# Minibinder swaps against a KOW domain-containing protein

The target was a KOW domain-containing protein from Christensenella.

Target sequence: MKFPYCYCVSCYSGEEEKVADKIRRICGCYSLVPRYEREEKKKGTWEKRRHVLLPGYIFLYSETPLNFGLFYGISQLTGCLKYDDGFELRGDDLKFAEWVLRYHGVIRLSQAVMEGDHIKIIDGPLADYEGMIKKVNKHRRSAMVEIKVGSHVKDVWMSFQWFDAPEQI

Starting binder: GLSEEEIEEKIREFLKDAEEDLQTFQKNFQESPDDGFGDDFESTLAEFQQNLQQAYQDFLEDLQQ

Predicted starting complex, target first:
Amino acid sequence: MKFPYCYCVSCYSGEEEKVADKIRRICGCYSLVPRYEREEKKKGTWEKRRHVLLPGYIFLYSETPLNFGLFYGISQLTGCLKYDDGFELRGDDLKFAEWVLRYHGVIRLSQAVMEGDHIKIIDGPLADYEGMIKKVNKHRRSAMVEIKVGSHVKDVWMSFQWFDAPEQI
Amino acid sequence: GLSEEEIEEKIREFLKDAEEDLQTFQKNFQESPDDGFGDDFESTLAEFQQNLQQAYQDFLEDLQQ
Repeated sequence: MKFPYCYCVSCYSGEEEKVADKIRRICGCYSLVPRYEREEKKKGTWEKRRHVLLPGYIFLYSETPLNFGLFYGISQLTGCLKYDDGFELRGDDLKFAEWVLRYHGVIRLSQAVMEGDHIKIIDGPLADYEGMIKKVNKHRRSAMVEIKVGSHVKDVWMSFQWFDAPEQI
Repeated sequence: GLSEEEIEEKIREFLKDAEEDLQTFQKNFQESPDDGFGDDFESTLAEFQQNLQQAYQDFLEDLQQ
């Protein structure tokens, strides 16, 4: 990974892209607003739609330690995930940020197969994160994934595709 | 393509936003209590201005496409 320093900041929900643009300009670091894809059937047609995974959260990636004095230029920030010794992400928070970065900010659909009476993720973002799957709905092709960042915990139903998607009919 | 008028408007908007960011930075840095963000005003201002200059160059390069 070419970004040894990762951070997480917050803003009001709905302002993520505006604030992320300010961060890129002012801090000179890479920033991502995590999103995920979901397949939704609308009027008989399947469509991919993107949703914000963590409203109000922005992840930052830097080659050098971030100078937090620069944040004084960004009034829209409401917080920064903080540890006792600083703001650099570690542990599970770092793993989540790296996961988001690996998929360039958008968690695309994963592919699964049936293995007995449970599913196995064989490709895609959920293969890297399989241990966080809490529930599966095979009929809707959805998995409930636990997302934890700092003290914030959210369960998200994410779509997946069958690897050898049978002609359904 | 963008027209010359659209390009000029985008440049004006960028420079206006950058100036507002700099004014916000100067005001907030002087008024803020110690919140762990650091206190070296001169070095941070220099970095802020350098980052805005780089962002402006990147913005101009994107407009050429």

All structures and binding changes here were predicted by a model, not measured.

## Polar contacts with target N67 and R25

Trial 1 swapped D to E at position 35 and T to S at position 44, and the calculation strongly disfavored the pair. In the binder's loop, D35 had hydrogen-bonded to target Y72, while T44 in helix 2 had bonded to target N67 and rested against G69 and L70. Although both swaps were conservative, the model could no longer place the binder reliably.

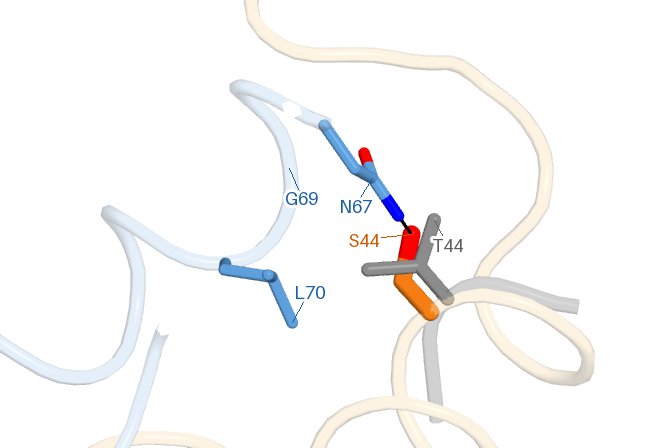
T to S at position 44, with the old side chain gray, the new one orange and target N67, G69 and L70 blue. The close-ups each come from a single predicted structure, whose polar contacts are dashed; the text goes by what most predictions agree on, which may be fewer bonds.

Trial 2, D to E at position 21 with E to V at position 47, underperformed the starting design in silico. In helix 1, the longer E21 kept a salt bridge to target R25 but lost the one to K22. V47 still touched target L70 but had no polar group to offer N67. The binder also shifted, losing hydrogen bonds to target S75 and Y72.

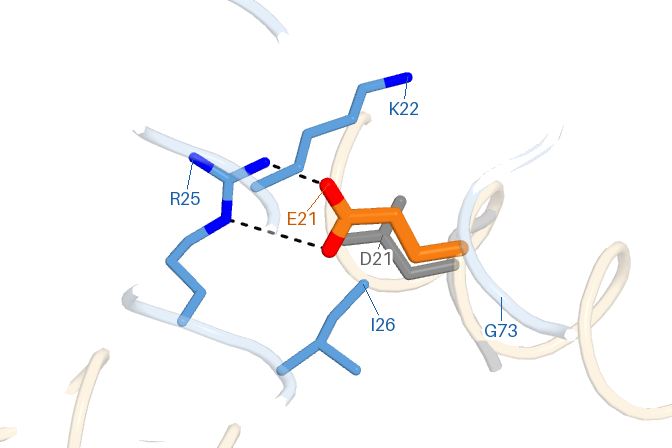
D to E at position 21, beside target K22, R25, I26 and G73.

## The hydrophobic surface around target I26, L70 and Y72

Trial 3 combined F to N at position 14, F to N at position 37 and G to V at position 38. Computed binding went down sharply. Binder F14 had leaned on target R25, and loop residue F37 had covered target F68, F71 and Y72, with G38 only grazing that tyrosine. No dependable complex emerged, plausibly because small, polar asparagines could not replace the rings.

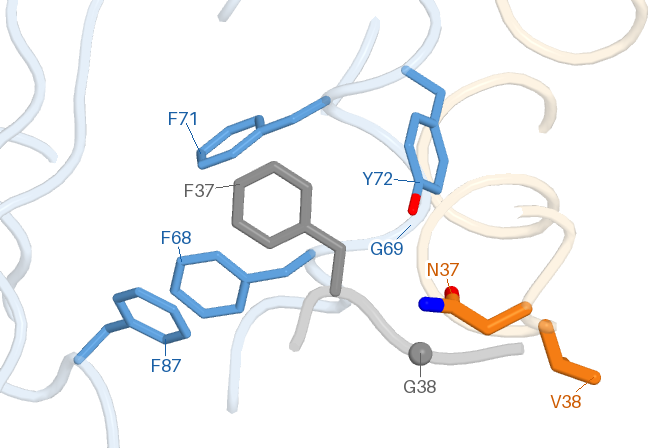
F to N at position 37 and G to V at position 38, overlaid on the earlier pose near target F68, F71 and Y72.

Trial 4 paired F to V at position 29 with F to K at position 48 and was predicted to be very damaging. Binder F29 had contacted target Y72, and F48 in helix 2 had lain against target I26, L70 and G73. Burying a charge there would probably be costly, though the variant's placement was too uncertain to show this.

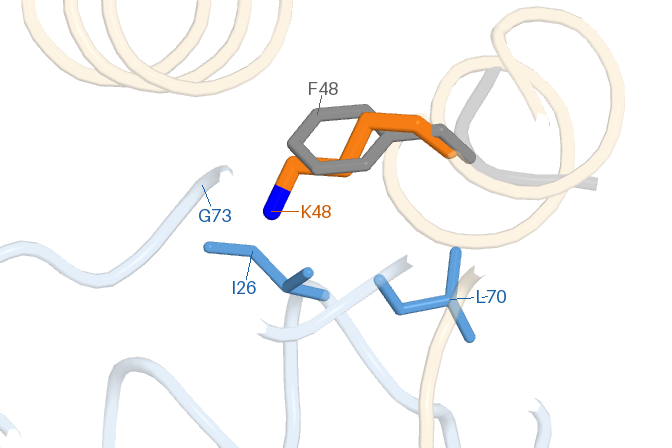
F to K at position 48, overlaid on the earlier pose near target I26, L70 and G73.

Trial 5 swapped F to Y at position 25 and F to L at position 48. It was predicted to bind better and became the running best. Binder Y25 met target Y72 as the phenylalanine had, while L48 kept hydrophobic contact with target I26 and L70 but no longer reached G73. A ring was evidently dispensable at position 48, but the contacts did not explain the gain.

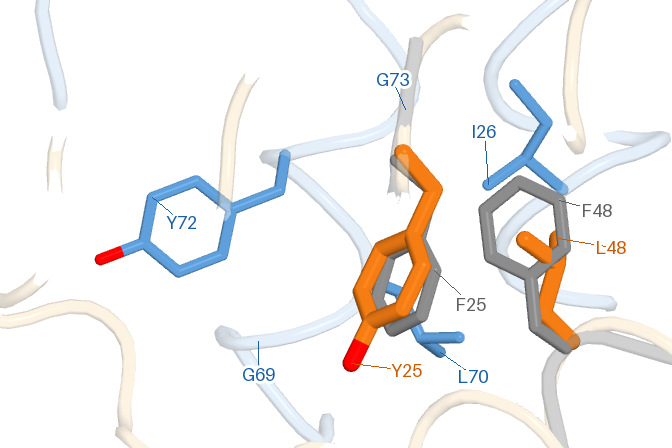
F to L at position 48 and F to Y at position 25, with target I26, L70, Y72 and G73.

Trial 6 introduced Y to E at position 25, N to D at position 28 and F to L at position 37, and greatly underperformed the running best in silico. All three original residues had touched target Y72, and N28 had hydrogen-bonded to its backbone and to target S75. The model found no convincing arrangement, perhaps because two rings were gone and two negative charges had arrived beside a largely nonpolar surface.

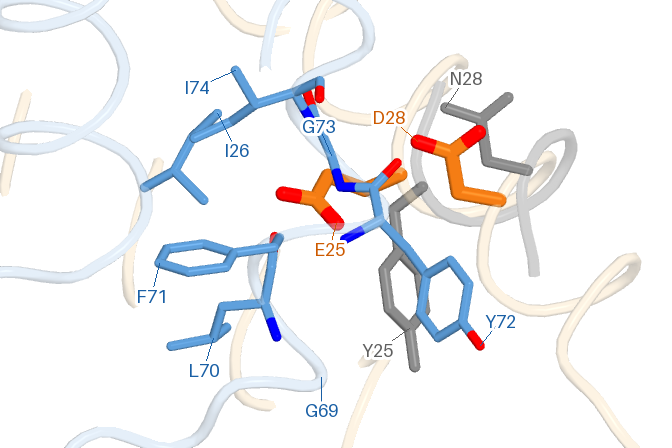
Y to E at position 25 and N to D at position 28, overlaid on the earlier pose near target L70, Y72 and G73.

Trial 7 made three swaps: D to W at position 21, L to R at position 48 and A to L at position 55. The calculation heavily disfavored them and left the binder's position unresolved. Tryptophan could not reproduce the salt bridge from D21 to target R25, and leucine added bulk where A55 had met that same arginine. R48, like the earlier lysine, brought charge to a hydrophobic contact.

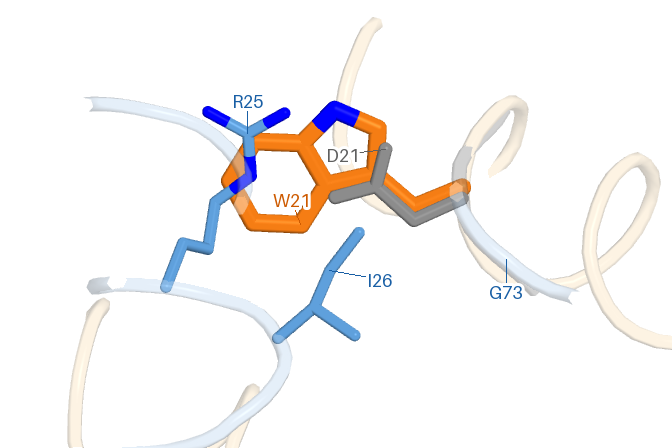
D to W at position 21, overlaid on the earlier pose near target R25, I26 and G73.

## Outlying positions, the binder's loop and its flanks

Trial 8, Q to K at position 26 with D to E at position 62, was predicted to be tolerated, with binding about level. Neither helical position made lasting contact with the target before or after, and the swaps were not carried forward.

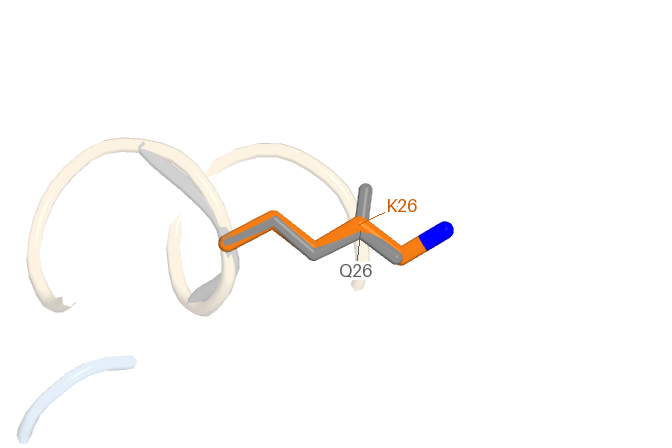
Q to K at position 26, with no target residue near enough to draw.

Trial 9 swapped L to Y at position 2 and F to W at position 37. Computed binding went up, and both swaps entered the running best. W37 retained the contacts with target F68, F71 and Y72 and the backbone hydrogen bond to G69, and its larger ring also reached target C80 and F87. Position 2 had no persistent contact either way, making tryptophan the likelier contributor, though it was not tested alone.

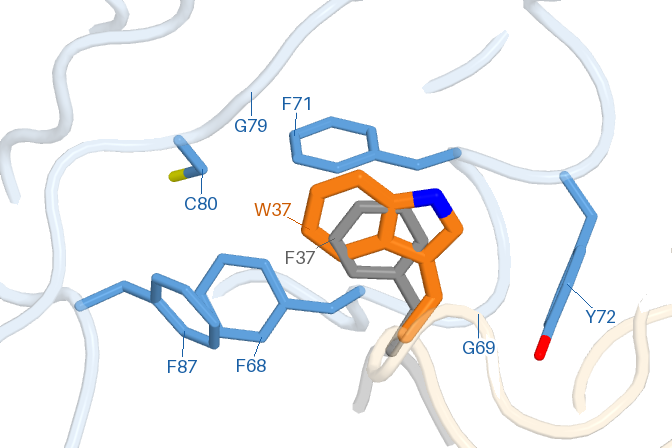
F to W at position 37, among target F68, F71, Y72, C80 and F87.

Trial 10, Y to F at position 25 with T to L at position 44, was predicted to bind far worse. Binder F25 touched target Y72 and G73, but L44 lost target N67 and L70, keeping only G69. Although D21 regained its salt bridge to target K22, W37 lost target F68, F71 and the backbone bond to G69. Removing threonine's hydroxyl may have unsettled the nearby loop.

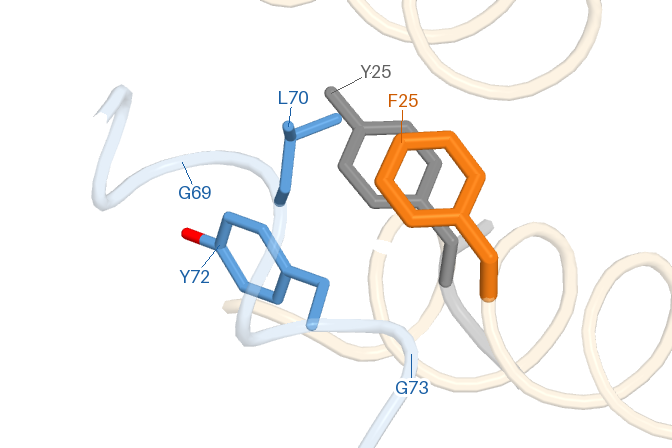
Y to F at position 25, beside target G69, L70, Y72 and G73.

Trial 11 combined F to L at position 14, Y to W at position 25 and D to S at position 34, and underperformed in silico. Binder W25 spread over target L70, Y72 and G73 and hydrogen-bonded to the G69 backbone. S34 brushed target Y72, and N51 gained a bond to the backbone of target C27. However, L14 scarcely reached target R25, a loss that may have outweighed these additions.

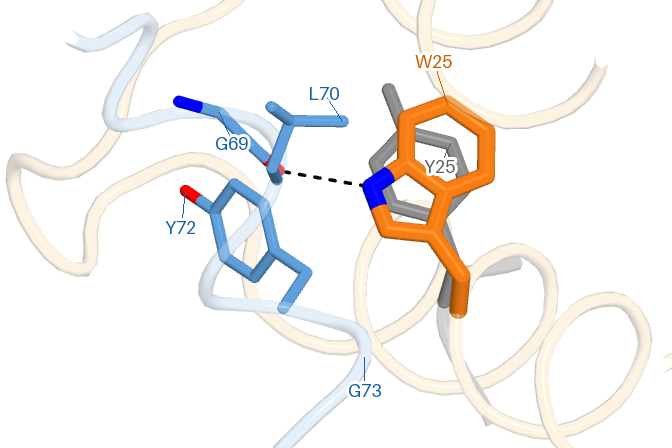
Y to W at position 25, beside target G69, L70, Y72 and G73.

In trial 12, the swaps were F to S at position 29, G to T at position 38 and A to G at position 55. Computed binding fell steeply. S29 still touched target Y72, now joined by binder F41, but G55 lost target R25. T38 traded glycine's backbone hydrogen bond to target Y72 for packing against it and G69, while W37 lost its backbone bond to that target glycine. The loop may have needed the flexibility of G38.

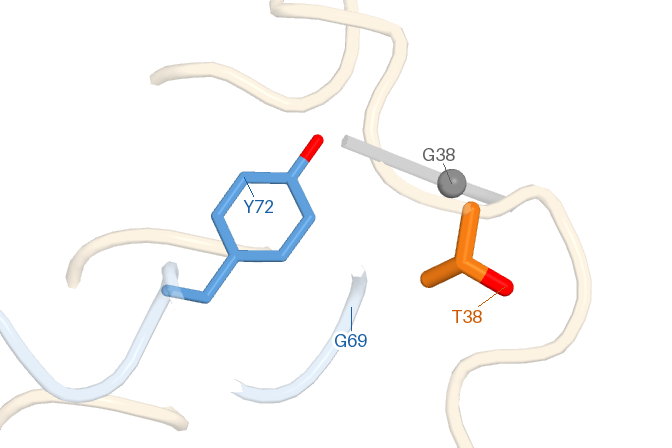
G to T at position 38, beside target G69 and Y72.

Trial 13, F to W at position 14 with T to V at position 44, was predicted to be highly damaging and gave no trustworthy pose. Tryptophan enlarged the ring that had met target R25. Valine resembled threonine in shape but lacked a hydroxyl for target N67. That alone could not explain every result at position 44, since the serine variant had kept a hydroxyl and also fared badly.

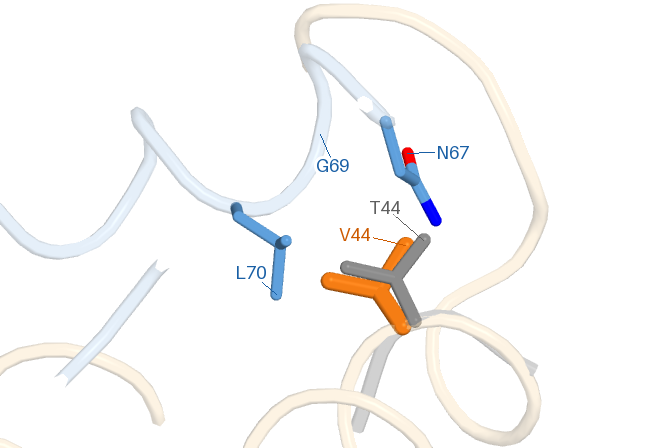
T to V at position 44, beside target N67, G69 and L70.

## Helix and loop contacts from target R25 to S75

Trial 14 swapped E to F at position 47 and A to W at position 55, a pair the calculation strongly disfavored. Phenylalanine could not supply the hydrogen bond from E47 to target N67, and tryptophan may have been too large for alanine's place against target R25. Without a reliable complex, both explanations remained tentative.

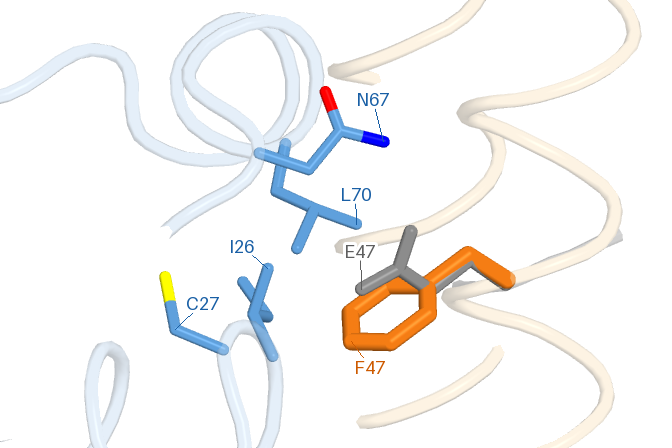
E to F at position 47, overlaid on the earlier pose near target I26, C27, N67 and L70.

Trial 15 brought together N to W at position 28, S to Y at position 32 and W to M at position 37. It was predicted to bind much worse. Binder W28 still lay against target Y72 but lacked asparagine's hydrogen bonds, and neither Y32 nor M37 held a steady contact. Binder Y25 and F29 also came away from target Y72, and L48 from target L70, suggesting a broadly loosened interface.

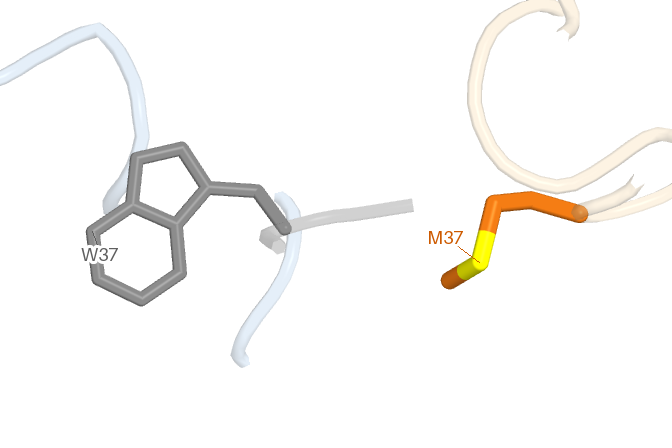
W to M at position 37, with the old binder overlaid on the new pose and no target residue close enough to draw.

Trial 16, F to L at position 14 with N to D at position 51, underperformed badly in silico and produced no clear binding mode. N51 in helix 2 had hydrogen-bonded to the backbone of target I26, probably as a donor, a role charged aspartate cannot fill. L14 had appeared in the milder setback of trial 11, which cast suspicion on D51 without isolating it.

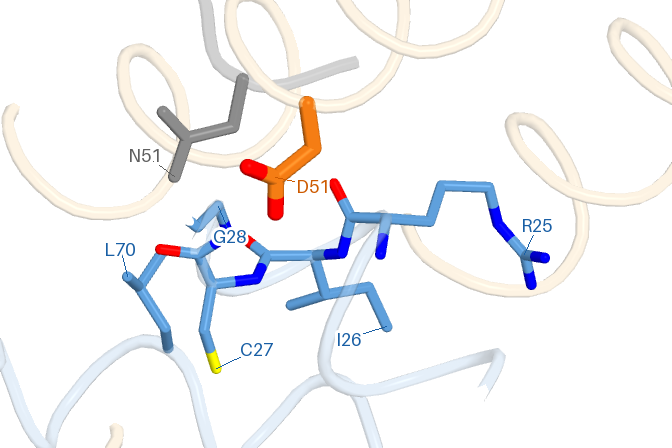
N to D at position 51, overlaid on the earlier pose near target R25, I26 and C27.

With G to V at position 36 and L to D at position 52, trial 17 sent computed binding far down. Loop residue G36 had only skimmed target Y72, whereas L52 had rested on target R25. The model could not settle on a complex. Valine may have strained the loop, or aspartate, despite its complementary charge, may have been a poor substitute for nonpolar packing along the arginine.

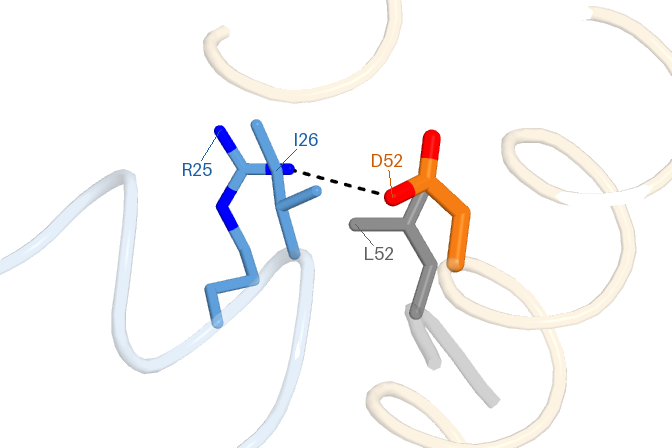
L to D at position 52, beside target R25 and I26.

Trial 18 swapped S to H at position 32, D to L at position 35 and Q to K at position 57. It outperformed the running best in silico and replaced it. H32, like serine, only grazed target Y72, and position 57 stayed off the interface. L35 kept aspartate's contact with target Y72, and the W37 backbone gained a hydrogen bond to that tyrosine. A nonpolar neighbour may have suited the ring better, though no swap was isolated.

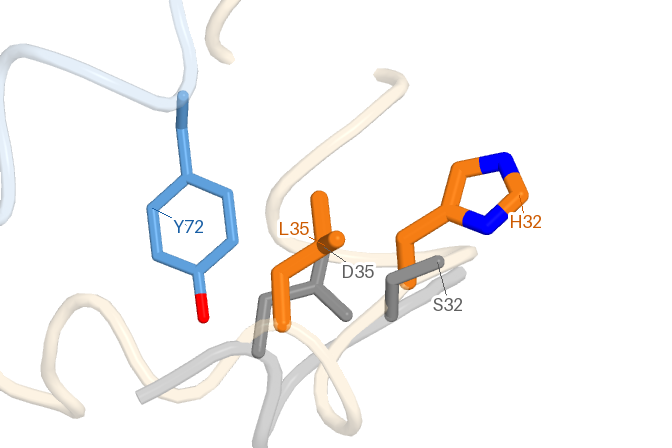
D to L at position 35 and S to H at position 32, beside target Y72.

Trial 19 combined F to M at position 14, F to L at position 29 and N to L at position 51, and was predicted to be severely damaging. The swaps removed rings that had met target R25 and Y72, along with the amide that had bonded to the backbone of target I26. No credible pose remained to tell these losses apart.

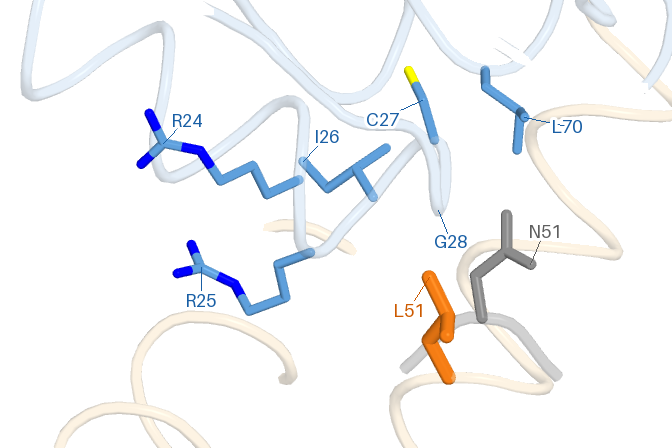
N to L at position 51, overlaid on the earlier pose near target R25, I26 and C27.

## The interface as a whole

The overall best design came from trial 18 and was predicted to bind far better than the start. It carried Y2, Y25, H32, L35, W37, L48 and K57.

Final binder: GYSEEEIEEKIREFLKDAEEDLQTYQKNFQEHPDLGWGDDFESTLAELQQNLQQAYKDFLEDLQQ

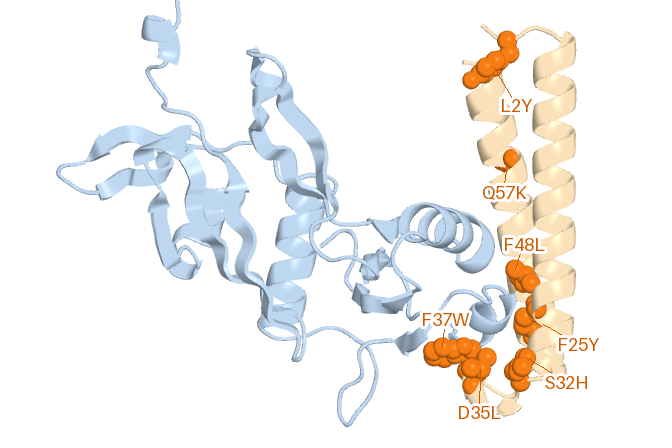
The final complex, with the target pale blue, the binder pale orange and side chains changed from the start as orange spheres.

Because swaps always came in groups, preferences at single positions remained inferences. The predictions favored a large aromatic at binder position 37, preferably tryptophan, against target F68, F71, Y72 and C80, with its backbone bonded to G69. They favored surrounding target Y72 with binder Y25, F29 and L35, and keeping glycine at position 38. Leucine at position 48 suited target I26 and L70, while binder F14, L52 and the small A55 supplied nonpolar packing around target R25.

The favored designs also kept their polar anchors: D21 paired with target R25, N28 with target Y72 and S75, T44 and E47 with target N67, and N51 with the backbone of target I26. The predictions argued against replacing those anchors, even conservatively, and against placing charge at positions 48 or 52, shrinking the aromatics at 14, 29 or 37, adding bulk at 55, or exchanging the loop glycines for branched side chains.